Interviewer: An arginine on one strand of our target, a thioesterase domain-containing protein, meets an aspartate, a tyrosine and a tryptophan from the starting antibody Fv.

The target sequence is: MQIRTHLSIQRKWVGQALEVETDHFARASLVTTDAMVVDERGLVHGGFSFGLADYAAMLAVNHPNVVLTSVRVNFVHPVKVGDILLALARVVEKKENKRKVQVEIRVADHAVLEGEFYCVILEKHVFDIVGSSEN

The starting design is: VH: QVQLVQSGAEVKKPGASVKVSCKASGYTFTEDYIHWVRQAPGQGLEWMGYILPELGIAKYAQNFQDRVTMTRDTSISTAYMELSRLRSDDTAVYYCARPDDWKLKEKIKYYWGQGTTVTVSS VL: DIVMSQSPSSLSASVGDRVTITCKSSQSVKLPYSSKNLLAWYQQKPGKSPKLLIYWASNLASGVPDRFSGSGSGTDFTLTISSLQPEDFATYYCQQYYDPYTFGQGTKLEIK

Here is the predicted structure of the unmutated complex.
């Protein structure tokens, strides 16, 4: 497993990679903690499920210049502190430099997030795309 | 062809510990959660917790939190449940179980081990 | 914990009968923005491990005969066997998997 993207990401907030097959598939996991709850009942903020899903999707493409362009996501079950999230991301469409990645996150027996992540693989870092620099 | 094969019956004294094994075959052991469920004689089913074998991280039911430990050995595709400070009311059949492939499917299937009888008596 | 209460605790019936078992949860197990109810039904025969029959309250598990059906929503659920067969004499459990998992106490179905 050789990770080529998101190398500086904080694993405690978005999860850790379990399996990566470049431009095909990734699995990742996040253990939810007290730092992620929105209330005293232990409800976890949906942003952490989303963060894991996005990380898994980017790992499935695994390119240093991959960027997310749009997402369609359903939050299909609440997440409670202590839940162990398991994400699967699959590249389901490739067209030139564009990728569609399907993601599902589960806690044990049920899905908590389902989504489609649309990405592009840029020729260079996104900050280097701002206008042409050749003179 | 998914199979979960558990260790044999155990007889223990109060205060001891028991460790039940669950060996998996016919699928990739690390892909999904494994649950532990018990059933006292003549009683219903009681969920004890689950483990995610790839990480070795577990979530326990509240009433077992202080006495149960779930572990695994990925090299032999085996999950373990250890229950400490046994009481006579821990006498039960202990099951491991896992759902089918974690992928969303129209029809879901569960696989159960054959059960391990643990008897706690003086 | 979400308490699951089944009724009746035992039931006698004949082959060919239609039987109904009910299950009530102490709080809703339905997702507020979805039609899905996180409720399952299991069948268990003496000396055997449980077998999943129904998930999402009404969806048949793989390999389960269509004489089994599940219905209900929120807190009230029903398992129905439309025409009882000899192999259906067993104990039946409902189970919620909303937060995190609890089972009903069981309903024993015996031959009359």
């Amino acid at each position: 497993m050789q990770i080529r993207t998101h190398l500086s990401i904080q694993r405690k907030w978005v999860g850790q990679a379990l399996e990566v097959e470049t431009d095909h598939f990734a699995r990742a996991s996040l253990v939810t903690t007290d730092a992620m709850v929105v209330d005293e009942r232990g409800l976890v903020h949906g942003g952490f499920s989303f963060g894991l899903a996005d990380y898994a999707a980017m790992l499935a493409v695994n390119h240093p210049n991959v960027v997310l362009t749009s997402v369609r996501v359903n939050f299909v079950h609440p997440v409670k502190v202590g839940d162990i999230l398991l994400a699967l991301a699959r590249v389901v469409e490739k067209k030139e430099n564009k990728r569609k990645v399907q993601v599902e996150i589960r806690v044990a027996d049920h899905a908590v997030l389902e989504g489609e992540f649309y990405c592009v693989i840029l020729e260079k870092h996104v900050f280097d795309i701002v206008g042409s620099s050749e003179n | 062809q998914v199979q979960l094969v558990q260790s044999g019956a155990e007889v223990k004294k109060p205060g001891a510990s028991v460790k039940v094994s669950c060996k998996a075959s016919g699928y990739t052991f690390t892909e999904d959660y494994i649950h532990w469920v018990r059933q006292a004689p003549g009683q219903g089913l009681e969920w004890m917790g689950y483990i995610l074998p790839e990480l070795g991280i577990a979530k326990y039911a509240q009433n077992f939190q202080d006495r149960v430990t779930m572990t695994r050995d990925t090299s032999i595709s085996t999950a373990y449940m250890e229950l400490s400070r046994l009481r006579s009311d821990d006498t039960a059949v202990y099951y491991c179980a896992r759902p089918d492939d974690w992928k969303l499917k129209e029809k879901i299937k569960y696989y159960w081990g054959q059960g391990t009888t643990v008897t706690v008596s003086s | 914990d979400i308490v699951m209460s089944q009724s009746p605790s035992s039931l006698s019936a004949s082959v060919g009968d239609r039987v109904t078992i009910t299950c009530k949860s102490s709080q809703s197990v339905k997702l507020p923005y979805s039609s899905k109810n996180l409720l399952a039904w299991y069948q268990q025969k003496p000396g055997k491990s449980p077998k999943l029959l129904i998930y999402w309250a009404s969806n048949l598990a793989s390999g389960v005969p269509d004489r089994f059906s599940g219905s209900g929503s929120g807190t009230d659920f029903t398992l129905t066997i439309s025409s009882l067969q000899p192999e259906d004499f067993a104990t039946y459990y409902c189970q919620q998997y909303y937060d995190p998992y609890t089972f009903g106490q069981g309903t024993k179905l015996e031959i009359k």

How should I read the variants?

Designer: All structures and outcomes come from computation, not experiment. HC and LC mark the antibody's heavy and light chains, each numbered sequentially. Unmarked residues belong to the target.

Interviewer: Take HC Asp32→Gly/HC Lys103→Arg/LC Tyr101→His. The aspartate pairs with Arg106, the lysine rests on Leu88, and the tyrosine grazes Val107 through Asp109. Does this variant outperform the start?

Designer: No, it is predicted to underperform. No reliable binding arrangement emerges. Losing the salt bridge to Arg106 may matter, but the three effects cannot be separated.

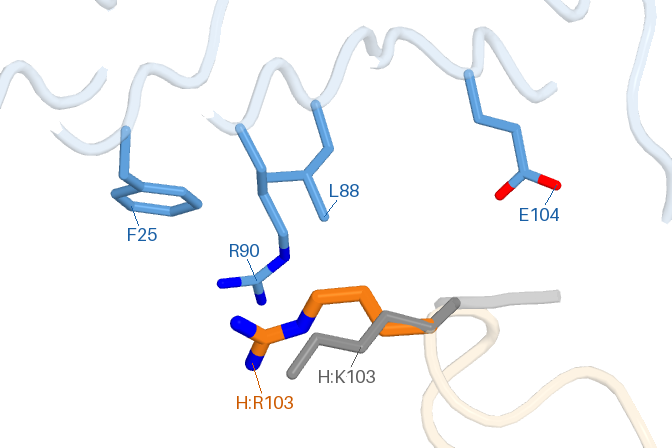
HC Lys103→Arg, overlaid on the earlier pose near Leu88 and Glu104, with the old side chain gray, the new one orange and target residues blue. Only one of the repeated predictions is pictured each time, with dashes for its possible hydrogen bonds; only those that persist from model to model count as bonds in the text.

Interviewer: LC Leu31 lies against Val76 and His77. How does LC Leu31→Lys affect the favourability of binding?

Designer: It goes up greatly in the prediction, making this the best design so far. The lysine keeps the Val76 contact and hydrogen-bonds to the backbone of Ala111. Its long chain probably preserves packing while adding a polar tip, though contacts also shift elsewhere.

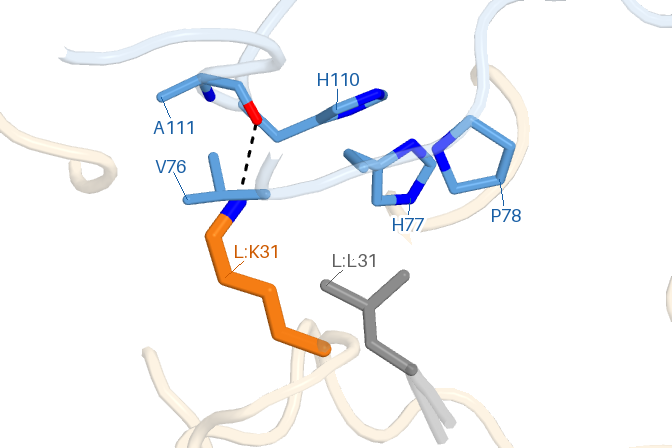
LC Leu31→Lys with Val76, His77 and Ala111.

Interviewer: HC Ala58 only brushes Ile84. Does HC Ala58→Tyr make a better binder?

Designer: No, a far worse one is predicted, with no dependable placement on the target. The ring may be too bulky here.

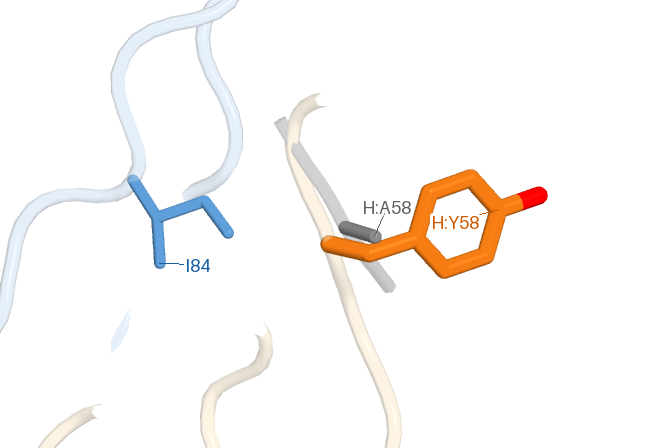
HC Ala58→Tyr beside Ile84.

Interviewer: Consider HC Glu106→Tyr/LC Leu38→Asn/LC Tyr97→His. The glutamate skims Asp109 and Ala111, and the leucine touches His110. The tyrosine lies against Asp109 while its backbone hydrogen-bonds to His110. Does binding go down?

Designer: Yes, predicted binding falls sharply. The new contacts are uncertain, but the more polar LC side chains may cover Asp109 and His110 less well.

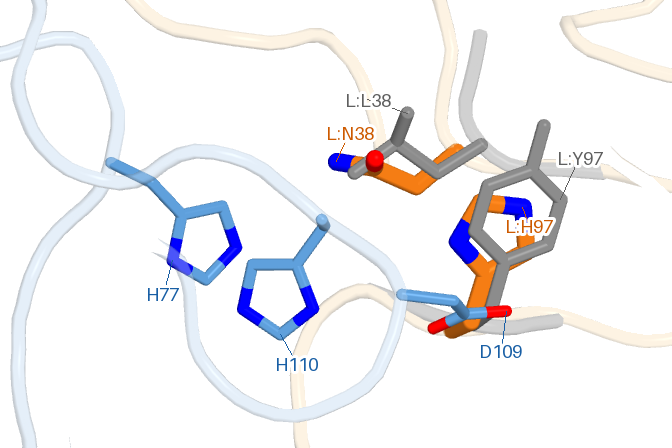
LC Tyr97→His/LC Leu38→Asn with His77, Asp109 and His110.

Interviewer: HC Pro99 hardly reaches Arg106. Is the HC Pro99→Gln variant stronger or weaker than the best design so far?

Designer: Weaker, as modelled. Glutamine only grazes Arg106 and Asp109, and HC Tyr33 loses its packing against Arg106. Proline's rigidity may help shape the third HC binding loop.

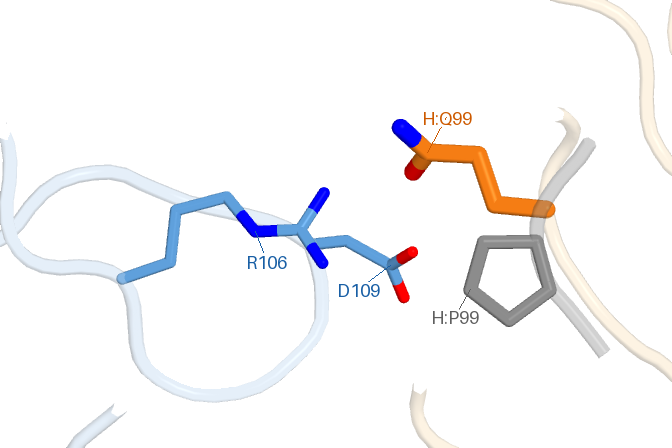
HC Pro99→Gln with Arg106 and Asp109.

Interviewer: HC Leu104 sits against Leu88 and Glu104. Tighter or looser binding after HC Leu104→Tyr?

Designer: Looser, by prediction. Tyrosine gives up both contacts and just brushes Arg90, suggesting that the ring cannot settle where leucine does.

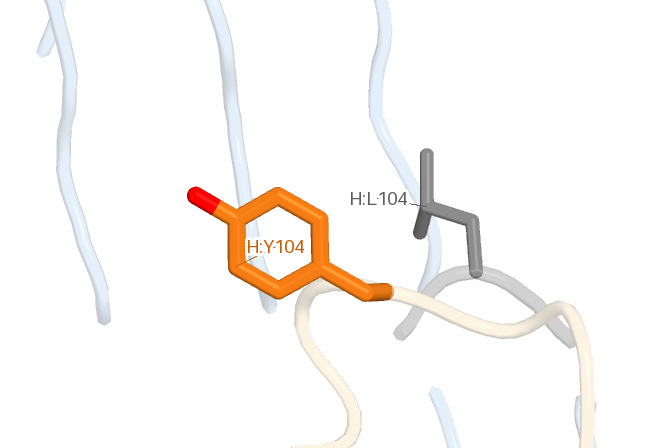
HC Leu104→Tyr, with the old binder overlaid on the new pose.

Interviewer: In HC Ile108→Ala/LC Pro32→Leu/LC Tyr97→Thr, the original isoleucine touches Arg106, the proline His77 and Pro78, and the tyrosine Asp109 and His110. Does this outperform the best design so far?

Designer: No, it is predicted to underperform by a wide margin. Alanine has no lasting contact, while leucine meets Val76 through packing and a backbone hydrogen bond. Threonine keeps the backbone bond to His110 but leaves Asp109. Reduced packing around Arg106 and Asp109 is a plausible cause.

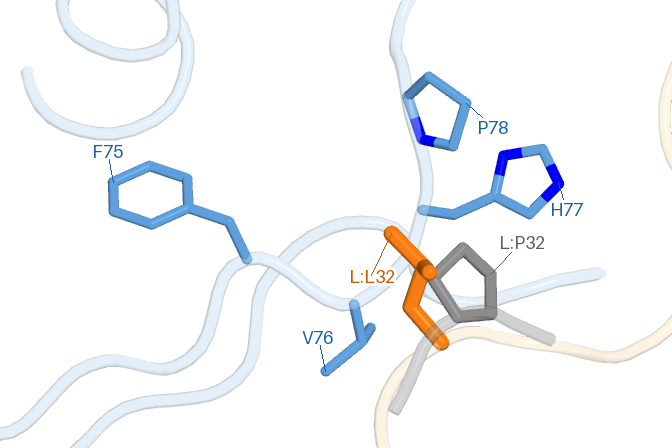
LC Pro32→Leu with Val76, His77 and Pro78.

Interviewer: LC Leu38→Phe/LC Tyr97→Leu replaces the side chains lying against His110 and Asp109, respectively. What happens to the favourability of binding?

Designer: It drops steeply in the prediction, and no trustworthy pose emerges. Hydrophobic character alone seems insufficient for this pair, so shape probably matters.

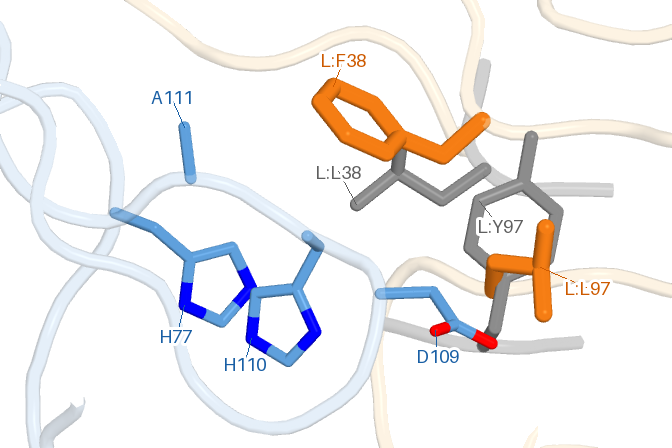
LC Tyr97→Leu/LC Leu38→Phe with His77, Asp109 and His110.

Interviewer: HC Leu104 contacts Leu88 and Glu104, while HC Glu106 skims Asp109 and Ala111. Does HC Leu104→Val/HC Glu106→Lys make a better binder?

Designer: No, a worse one is expected. Neither new residue holds a steady contact. Valine may be too short to reach Leu88, although the charge reversal could also contribute.

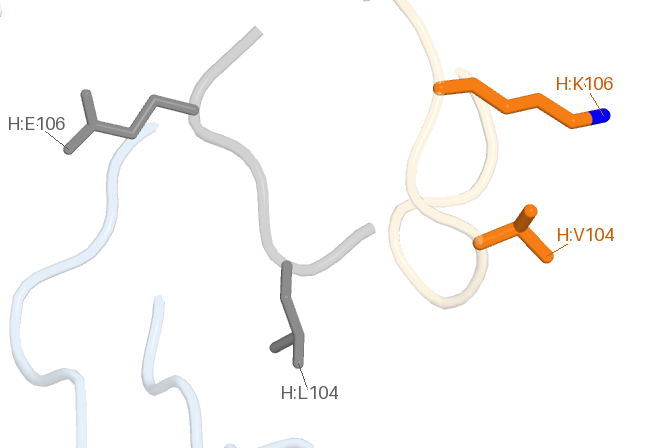
HC Leu104→Val/HC Glu106→Lys, with the old binder overlaid on the new pose.

Interviewer: LC Tyr101 now rests against Ala108 and Asp109, hydrogen-bonding to the latter. After LC Tyr101→Asn, does binding go down?

Designer: No, predicted binding stays about level, and the tyrosine is retained. Asparagine also hydrogen-bonds to Asp109, which suggests that a smaller donor can stand in for the ring.

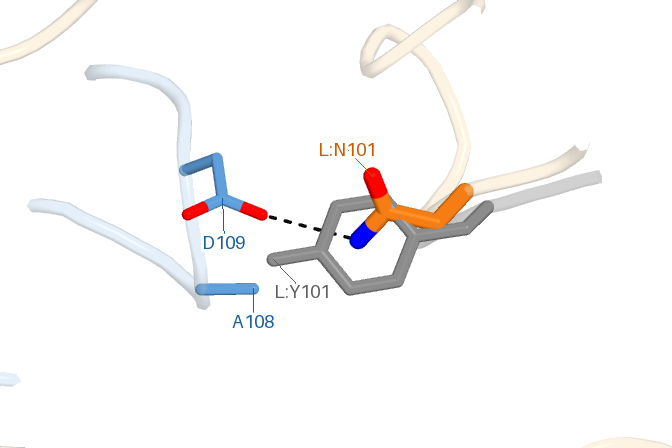
LC Tyr101→Asn with Ala108 and Asp109.

Interviewer: HC Leu55 touches Gln16 and Leu18, while HC Lys59 touches Gly82 and pairs with Asp83. Is HC Leu55→Ile/HC Lys59→Arg stronger or weaker?

Designer: Stronger in the prediction, so both replacements carry forward. Isoleucine makes only glancing contacts. Arginine keeps the salt bridge and also packs against Asp83, despite approaching the positive Lys80. HC Trp102 gains a hydrogen bond to Glu104. These additions may explain the gain, but neither replacement can be credited alone.

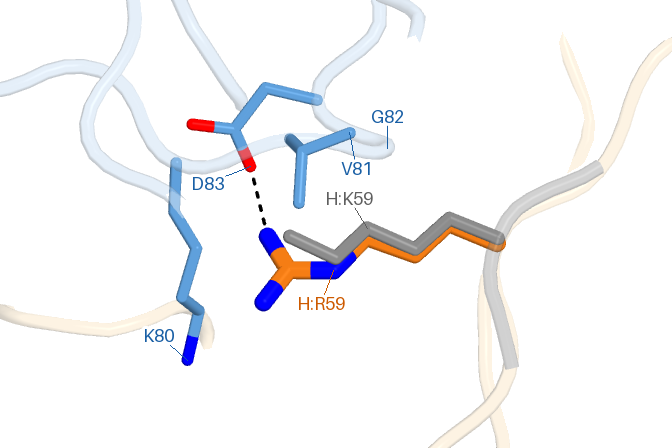
HC Lys59→Arg with Lys80, Gly82 and Asp83.

Interviewer: HC Asp32 pairs with Arg106. HC Tyr33 hydrogen-bonds to the backbones of Ile84, Arg106 and Ala108, and lies across Leu86 and Arg106 through Ala108. Tighter or looser after HC Asp32→Pro/HC Tyr33→Pro?

Designer: Far looser, as computed. The binder shifts, and the two prolines manage only a faint touch on Asp109. They supply neither charge nor hydrogen-bond donors, and may also distort the loop.

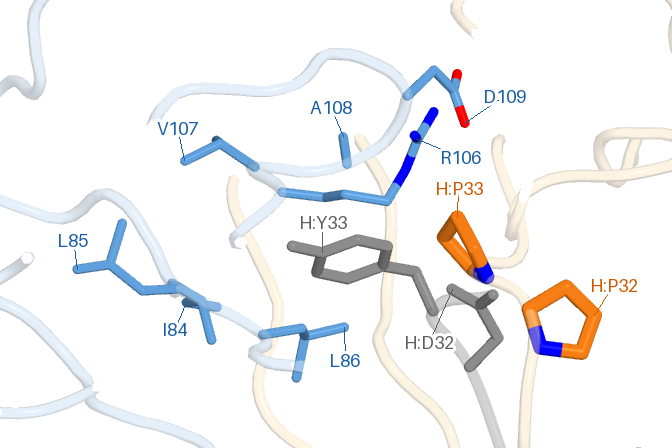
HC Tyr33→Pro/HC Asp32→Pro with Ile84, Leu86, Arg106 and Ala108.

Interviewer: HC Leu52 rests on Ile84 and Leu86, and HC Ile55 grazes several residues, including Leu18 and Val31. Does HC Leu52→Tyr/HC Ile55→Leu outperform the best design so far?

Designer: No, it is predicted to fall far short. Tyrosine keeps both contacts and adds a hydrogen bond to Ser29, while leucine meets Val31. However, HC Tyr33 loses its hold on Arg106 and its packing against Val107. The added bulk may gain local contacts at that neighbour's expense.

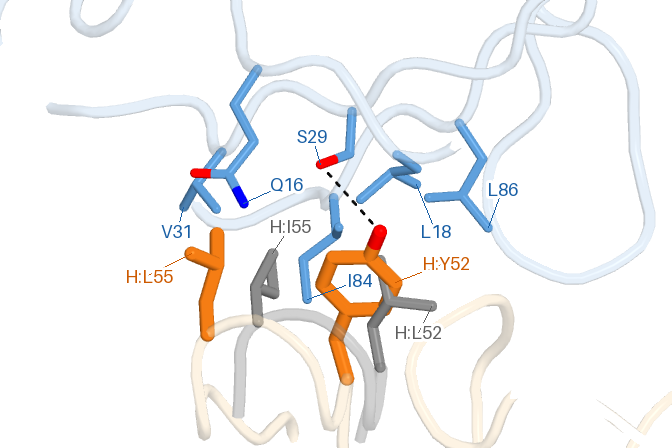
HC Leu52→Tyr/HC Ile55→Leu with Ser29, Val31, Ile84 and Leu86.

Interviewer: Take HC Ile57→Ala/HC Arg59→Lys/LC Tyr98→Asp. The isoleucine touches Val31 and Ile84, and the arginine pairs with Asp83 near Lys80. The tyrosine lies against His77 and bonds to it through its own backbone. How is the favourability of binding affected?

Designer: It goes up in the prediction, and all three are kept. Alanine still touches Ile84, and lysine pairs with Asp83 without crowding Lys80. Aspartate retains the backbone bond to His77 and adds another hydrogen bond to it. That bond and reduced repulsion may both help, though their shares are unknown.

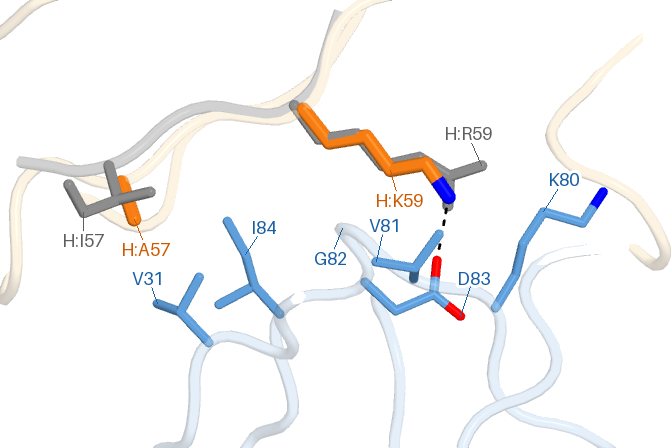
HC Arg59→Lys/HC Ile57→Ala with Val31, Lys80, Asp83 and Ile84.

Interviewer: Which design ranks highest overall?

Designer: That one, which is predicted to bind far better than the start. It carries HC Leu55→Ile/HC Ile57→Ala/LC Leu31→Lys/LC Tyr98→Asp.

Its sequence is: VH: QVQLVQSGAEVKKPGASVKVSCKASGYTFTEDYIHWVRQAPGQGLEWMGYILPEIGAAKYAQNFQDRVTMTRDTSISTAYMELSRLRSDDTAVYYCARPDDWKLKEKIKYYWGQGTTVTVSS VL: DIVMSQSPSSLSASVGDRVTITCKSSQSVKKPYSSKNLLAWYQQKPGKSPKLLIYWASNLASGVPDRFSGSGSGTDFTLTISSLQPEDFATYYCQQYDDPYTFGQGTKLEIK

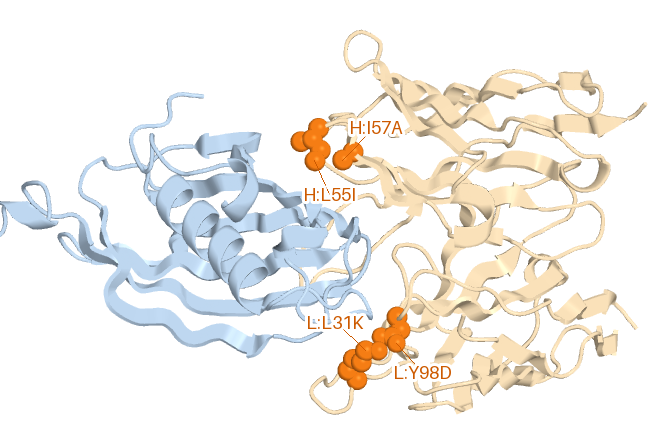
The whole final complex, with the target pale blue, the binder pale orange and side chains that differ from the start as orange spheres.

Interviewer: What does this target want from a binder?

Designer: The predictions favor aromatic packing across the strands bearing Ile84, Leu86 and Arg106. HC Tyr33, HC Tyr50 and HC Trp102 provide it, with the tyrosines also hydrogen-bonding to the target backbone and HC Leu52 alongside. Around them, opposite charges pair up: HC Asp32 with Arg106, HC Glu54 with Arg27, HC Lys59 with Asp83, and LC Asp99 with Lys80.

Near His77 they favor LC Lys31, the only individually isolated gain, which ends up against His77 and Pro78, and more tentatively LC Asp98. Asp109 takes hydrogen-bond donors at HC 110 and LC 101, while LC Tyr97 and LC Leu38 cover Asp109 and His110.

They disfavor tyrosine at HC 58 or HC 104, and glutamine in place of HC Pro99. Every variant replacing HC Asp32, HC Tyr33, HC Leu52, LC Leu38 or LC Tyr97 also ranks lower, though always with other replacements present.